The target was enoyl-(acyl carrier protein) reductase from Alphaproteobacteria.

Target sequence: MTSPSISRTSSRRSCTYARALATEYGRDGIRANAICPGSVRTAAWDHRIEKDPDIIARVSRLYPLGRLVEPTEVANAAVFLASPLSSGITGTALPVDAGLTAGNLSFIEQIA

Starting minibinder sequence: MFALVVVLPEDSGGRELSVFSYVPDGEVKVLSFRLEGRRVIILISADESGVEEYREIYEEIVRQLEEVRRRR

Co-folded model of the target and the binder:
């Protein structure tokens, strides 16, 4: 099963913008990267759970880590990309999706 | 939901550039802050396609980056 958030990762504006900004402004010392989260465990799921109480369990089995992403995991990735620890990383899209897209090219191979 | 994280060099931190005044309550949020002397701009978009506001905020970010380029 492909969730709407997963089907949107290949066409997201942030991925396109990150590549454009990195290419244009890299020589100015500017880095730009995108974060592409998978399905995040938030209150937005409450409506779906009402319609199908087992939906989280079923969706979770599609993820290699066996669960949805937590909001703090997305925040931690943002902090990493903002920090000097990622100083050599620019123009990429970092999936934070509990492994859902691991069968695809990683951000290292420019997931486009 | 997705995010765009832009990190500017330390030298650019001498001037205040405000991005928050553009989208006070829209579908897209902009965060601007300093981390260890570097200015960071984070553009966060919901799953919805707030297309026109998103593009306008991106264009404002580009304008600010051009200003940084001109001041070096």
């Amino acid at each position: 099963m492909t969730s709407p958030s997963i089907s949107r990762t290949s066409s997201r504006r942030s991925c396109t913008y990150a590549r454009a900004l990195a290419t244009e402004y890299g020589r100015d010392g500017i880095r730009a990267n995108a974060i592409c989260p998978g399905s995040v465990r938030t209150a937005a799921w409450d409506h779906r759970i009402e319609k199908d109480p087992d939906i989280i369990a079923r969706v979770s089995r599609l993820y290699p880590l066996g669960r949805l992403v937590e909001p703090t995991e997305v925040a931690n990735a943002a902090v990493f990309l903002a920090s000097p620890l990622s100083s050599g990383i620019t123009g990429t899209a970092l999936p934070v999706d509990a492994g859902l897209t691991a069968g695809n090219l990683s951000f290292i191979e420019q997931i486009a | 939901m997705f995010a765009l994280v832009v990190v500017l060099p330390e030298d650019s931190g001498g001037r205040e550039l405000s991005v928050f005044s553009y989208v006070p309550d829209g579908e897209v949020k902009v965060l601007s802050f300093r981390l260890e002397g570097r200015r960071v701009i984070i553009l966060i978009s919901a799953d919805e396609s707030g297309v026109e506001e998103y593009r306008e905020i991106y264009e404002e970010i580009v304008r600010q980056l051009e200003e940084v380029r001109r001041r070096r």

All structures and binding outcomes here are computed predictions, with no affinity measurements behind them.

## Trial 1: Positions 5, 7 and 54

V5L + V7T + Y54L altered the binder's first strand and helix. V5 had touched target A78, L81 and A82, and V7 target R31 and A82. Y54 had rested against target R13 and Y17 and hydrogen-bonded to S14.

The variant ranked worse than the starting design, which remained the baseline. The strand's backbone hydrogen bonds survived, but both strand positions lost target A82, and L54 touched only target Y17. Thinner packing probably mattered, though no single mutation could be blamed.

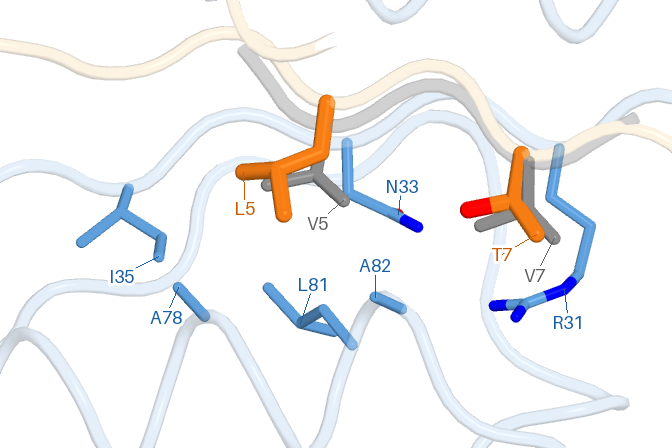
V5L and V7T near target R31, A78, L81 and A82, with old side chains gray, new ones orange and target residues blue. The close-ups each come from a single predicted structure, whose polar contacts are dashed; a bond that most other predictions lack is treated as absent in the text.

## Trial 2: Positions 9, 48 and 66

P9D + E48R + E66S replaced a strand proline touching target G29, a loop glutamate without a stable partner, and a helix glutamate hydrogen-bonded to target Y25.

The predicted loss was large. No reliable binding arrangement emerged, so contacts could not reveal the cause.

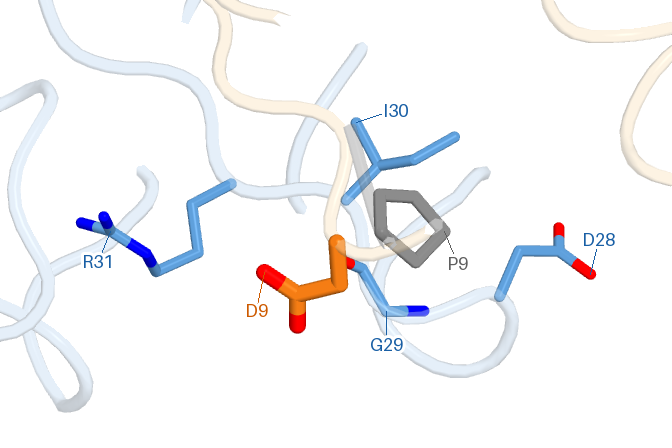
P9D beside target D28, G29, I30 and R31.

## Trial 3: Position 51

V51R put a long, positive side chain on the binder's helix, where valine had leaned against target R13.

The result was a predicted gain, and V51R entered the baseline. R51 made no lasting target contact, and binder R72 lost its salt bridge to target D28, so the contacts left the gain unexplained.

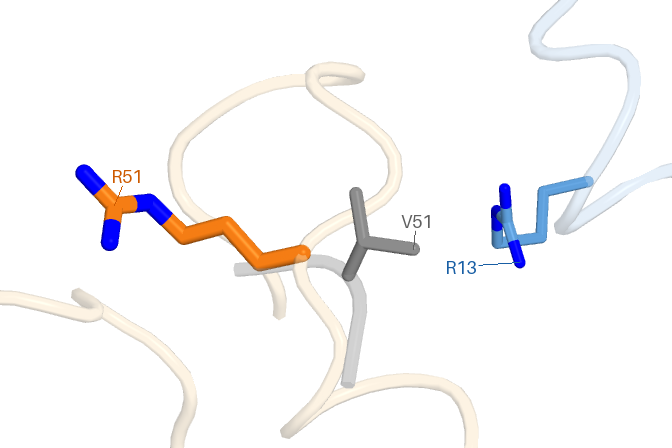
V51R beside target R13.

## Trial 4: Positions 42, 66 and 69

Next came I42H + E66N + R69I. On the fourth strand, I42 had grazed target A78. On the helix, E66 and R69 had both touched target Y25, and R69 had formed salt bridges with target E24 and D28.

This combination ranked far worse. None of the new residues held a target contact, and the binder shifted. Losing the salt bridges was a plausible cause, although this trial did not isolate it.

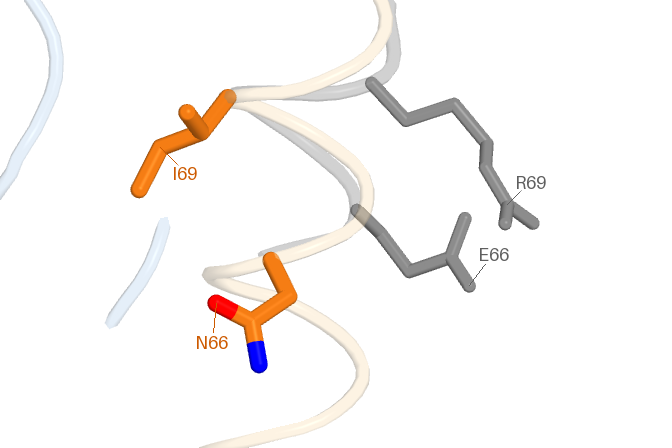
R69I and E66N, with the old binder superimposed on the new pose.

## Trial 5: Position 36

E36S shortened a binder loop residue that had lain against target P84.

The predicted effect was about neutral, and the baseline was kept. Serine gave up that contact, suggesting it contributed little.

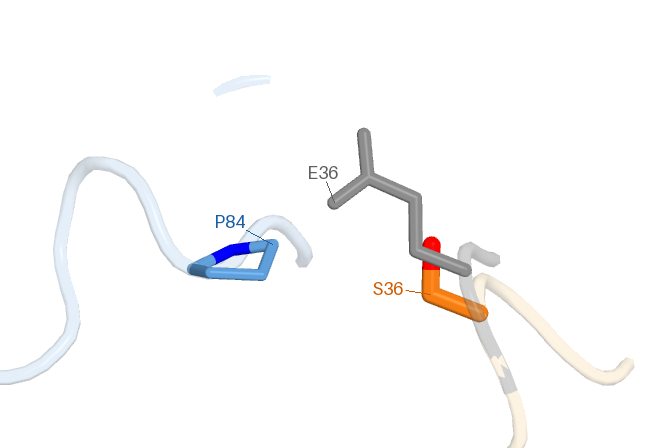
E36S near target P84.

## Trial 6: Positions 4, 6 and 55

L4F + V6I + R55E enlarged two strand residues and reversed a helix charge. L4 had packed against target Y17 and A18. V6 had only brushed target L21 and I30 through A32, and R55 had grazed target Y17.

The set was computed to be unfavorable. Yet F4 added target A34, I6 pressed against target L21 and A32, and E55 gained a salt bridge to target R13 and a hydrogen bond to target Y17. Binder Y54 lost its hydrogen bond to target S14. Despite the added contacts, the bulkier strand may have fitted less comfortably.

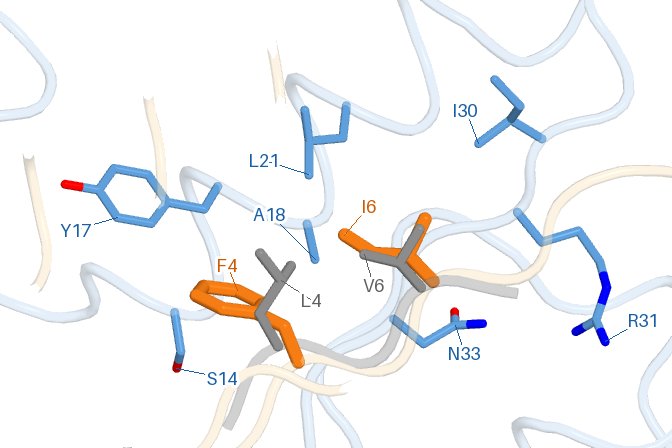
L4F and V6I among target Y17, A18, L21 and I30.

## Trial 7: Position 2

F2Y added a hydroxyl to a first-strand ring that had touched target S11.

The ranking was essentially unchanged, so the baseline stood. Y2 kept target S11 and also reached C36, apparently without much benefit.

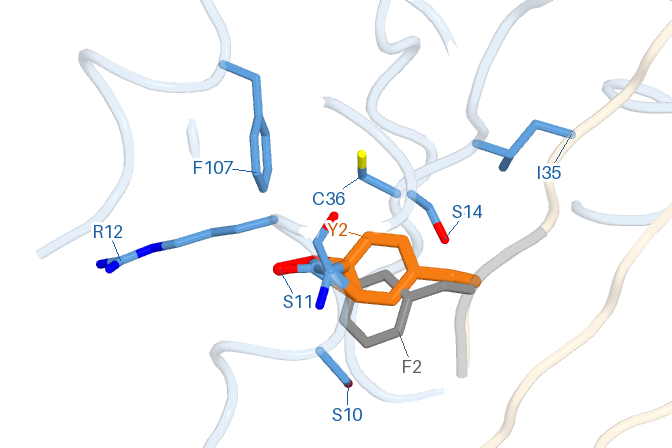
F2Y near target S11, S14, I35 and C36.

## Trial 8: Positions 23, 54 and 55

V23P + Y54F + R55E combined a loop position lacking steady target contact with two helix positions. Y54 had engaged target R13, S14 and Y17, while R55 had skimmed target Y17.

The trio was predicted to stabilize the complex and joined V51R in the baseline. F54 retained only target Y17, E55 barely reached it, and P23 found no partner, so direct contacts offered little explanation. Proline may have stiffened the loop, or glutamate may have suited the positive charge of target R13.

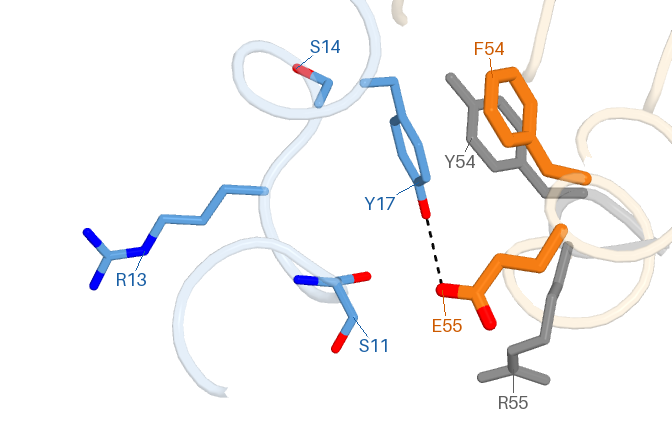
Y54F and R55E near target R13, S14 and Y17.

## Trial 9: Position 69

R69E reversed the charge of the helix arginine that had paired with target E24 and D28 and hydrogen-bonded to the E24 backbone.

The predicted effect was negative. E69 held no target contact, the binder moved, and its F54 and Y58 came away from target Y17. Placing an acid opposite two acids probably turned attraction into repulsion.

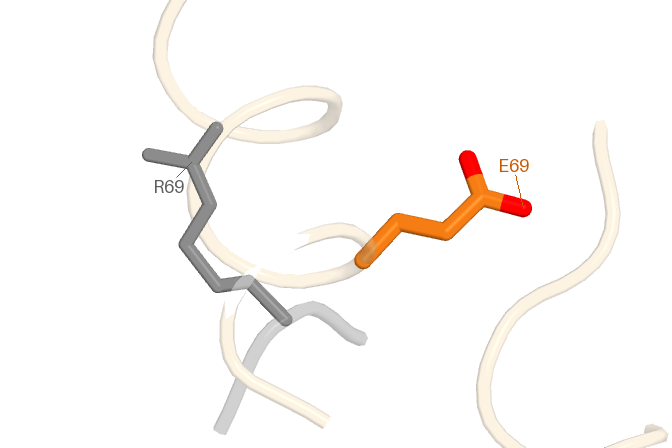
R69E, with the old binder overlaid on the new pose.

## Trial 10: Positions 4, 6 and 58

L4N + V6F + Y58W changed residues facing a target helix. L4 had contacted target Y17 and A18, V6 had lightly met target L21, and Y58 had covered target Y17 and L21.

A large predicted loss followed. In a displaced pose, N4 made only glancing contacts and W58 no stable ones, while F6 met target L21 and A32. A polar residue and larger rings may together have disrupted this hydrophobic patch.

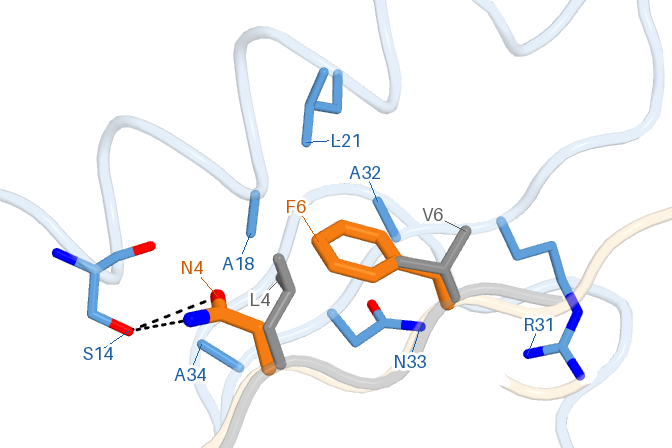
L4N and V6F near target A18, L21, A32 and A34.

## Trial 11: Position 65

L65A trimmed a helix leucine that had sat against target Y25 and I30.

It ranked better and was carried into the baseline. Alanine still touched target Y25, while binder L8 and P9 now reached target I30, and binder I61 reached target L21. The small, helix-friendly side chain probably let neighboring surfaces settle closer.

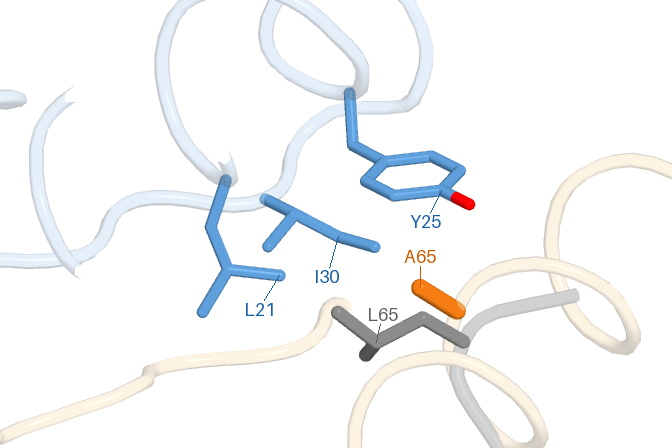
L65A beside target L21, Y25 and I30.

## Trial 12: Position 6

V6F, this time alone, replaced a strand valine that now rested on target L21.

The mutation was predicted to destabilize the complex. F6 kept target L21 and added A32, but binder I61 lost its hold on target L21. The ring may have crowded a site that valine filled adequately.

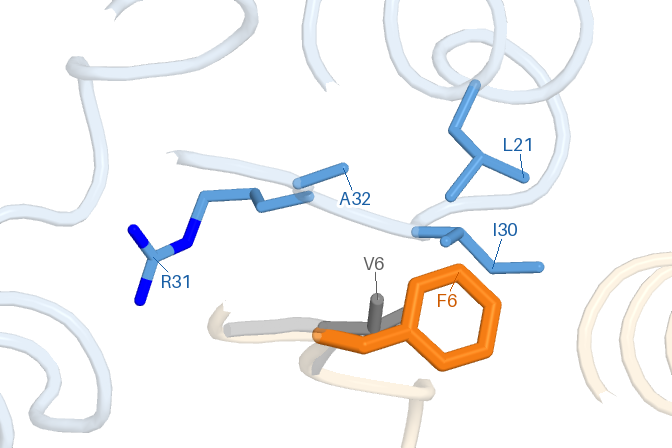
V6F among target L21, I30, R31 and A32.

## Trial 13: Proline at 65

A65P exchanged the helix alanine touching target Y25 for proline.

This was computed to be strongly unfavorable. P65 lost that contact, and the binder repositioned, pulling its F54 off target Y17. Proline cannot donate a backbone hydrogen bond and likely distorted the helix.

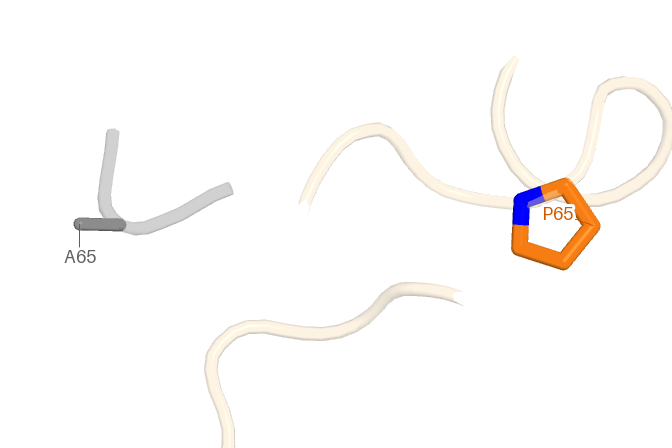
A65P, with the old binder superimposed on the new pose.

## Trial 14: Methionine at 65

A65M placed a long, flexible side chain where alanine had met target Y25.

The variant ranked far worse. Like the original leucine, methionine touched target Y25 and I30, and the contacts that binder L8, P9 and I61 had gained with alanine disappeared. That reversal supported the idea that bulk here held the surfaces apart.

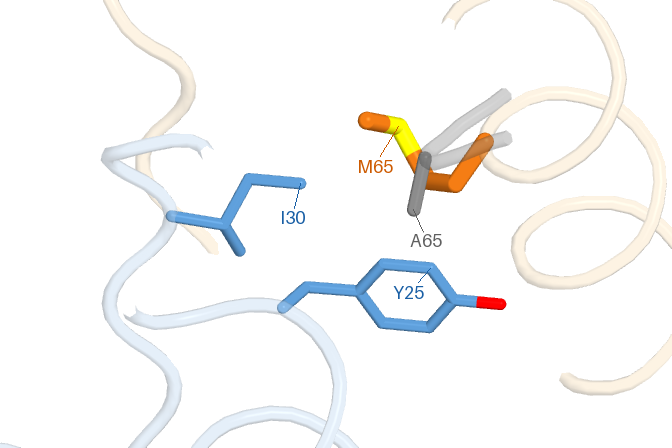
A65M beside target Y25 and I30.

## Trial 15: Tyrosine at 69

R69Y substituted a neutral aromatic residue for the arginine that had bridged target E24 and D28 and leaned on Y25.

The predicted effect was strongly negative. Y69 found no steady partner, the pose changed, and binder F54 and E55 lost interactions with target Y17. As with glutamate, removing the positive charge seemed to release an anchor.

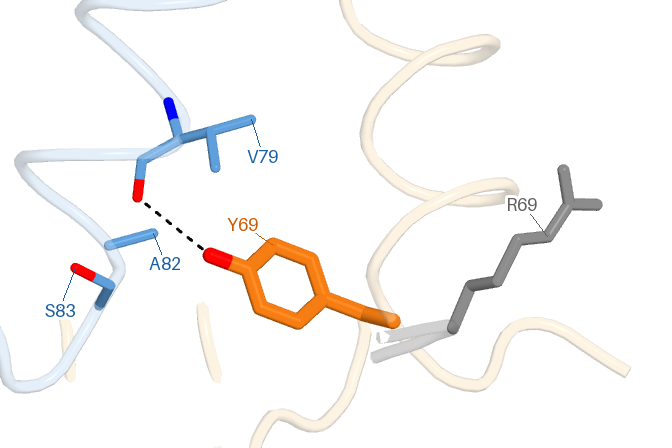
R69Y with target V79, A82 and S83, the old binder overlaid on the new pose.

## Trial 16: Positions 8, 48 and 61

L8Y + E48P + I61V spanned strand, loop and helix. L8 had touched target I30, E48 had grazed target S10, and I61 had contacted target L21.

The outcome was a predicted loss. Y8 stayed on target I30, but the binder shifted and V61 met target A75 instead. Altered loop geometry or changed packing could have been responsible, but the mutations were not tested separately.

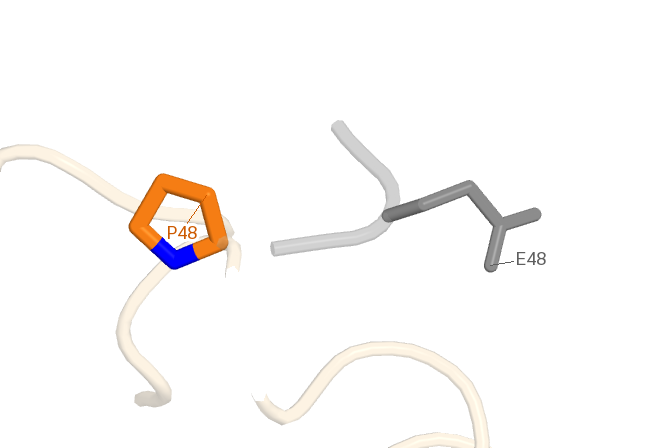
E48P, with the old binder superimposed on the new pose.

## What the predictions favor

The best design carried V23P + V51R + Y54F + R55E + L65A. It ranked far better than the start, and its interface was predicted with confidence.

Final sequence: MFALVVVLPEDSGGRELSVFSYPPDGEVKVLSFRLEGRRVIILISADESGREEFEEIYEEIVRQAEEVRRRR

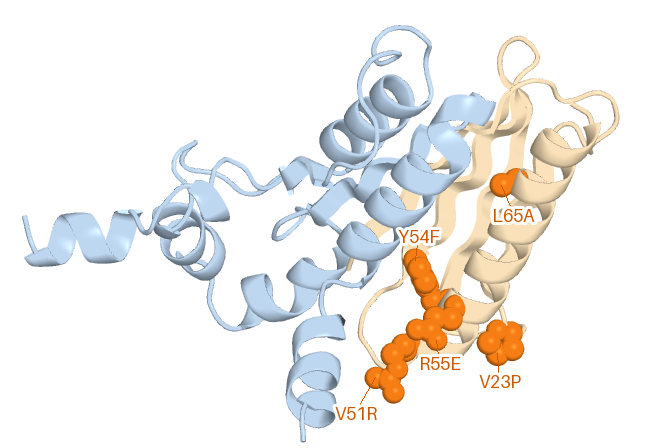
The final complex, with the target pale blue, the binder pale orange and side chains differing from the start as orange spheres.

The predictions favored a binder whose first strand paired with a target strand, through backbone hydrogen bonds from binder A3, V5 and V7 to target I35, N33 and R31. Modest aliphatic side chains suited this strand: L4 against target Y17 and A18, V5 against target L81 and A82, and V6 against target L21.

On the binder's helix, the preferred pattern was aromatic F54 and Y58 against target Y17, hydrophobic I61 against target L21, and a small alanine at 65 beside target Y25. Arginine at 69 paired with the target's acidic E24 and D28, and every variant replacing it shifted and ranked worse. Binder R51 also helped, for unclear reasons, while P23, F54 and E55 were favored as a group.

The computed results argued against a ring at binder position 6, a long side chain or proline at 65, and losing the positive charge at 69. Extra contacts from a larger side chain were no guarantee of a predicted gain, especially when neighboring residues lost theirs.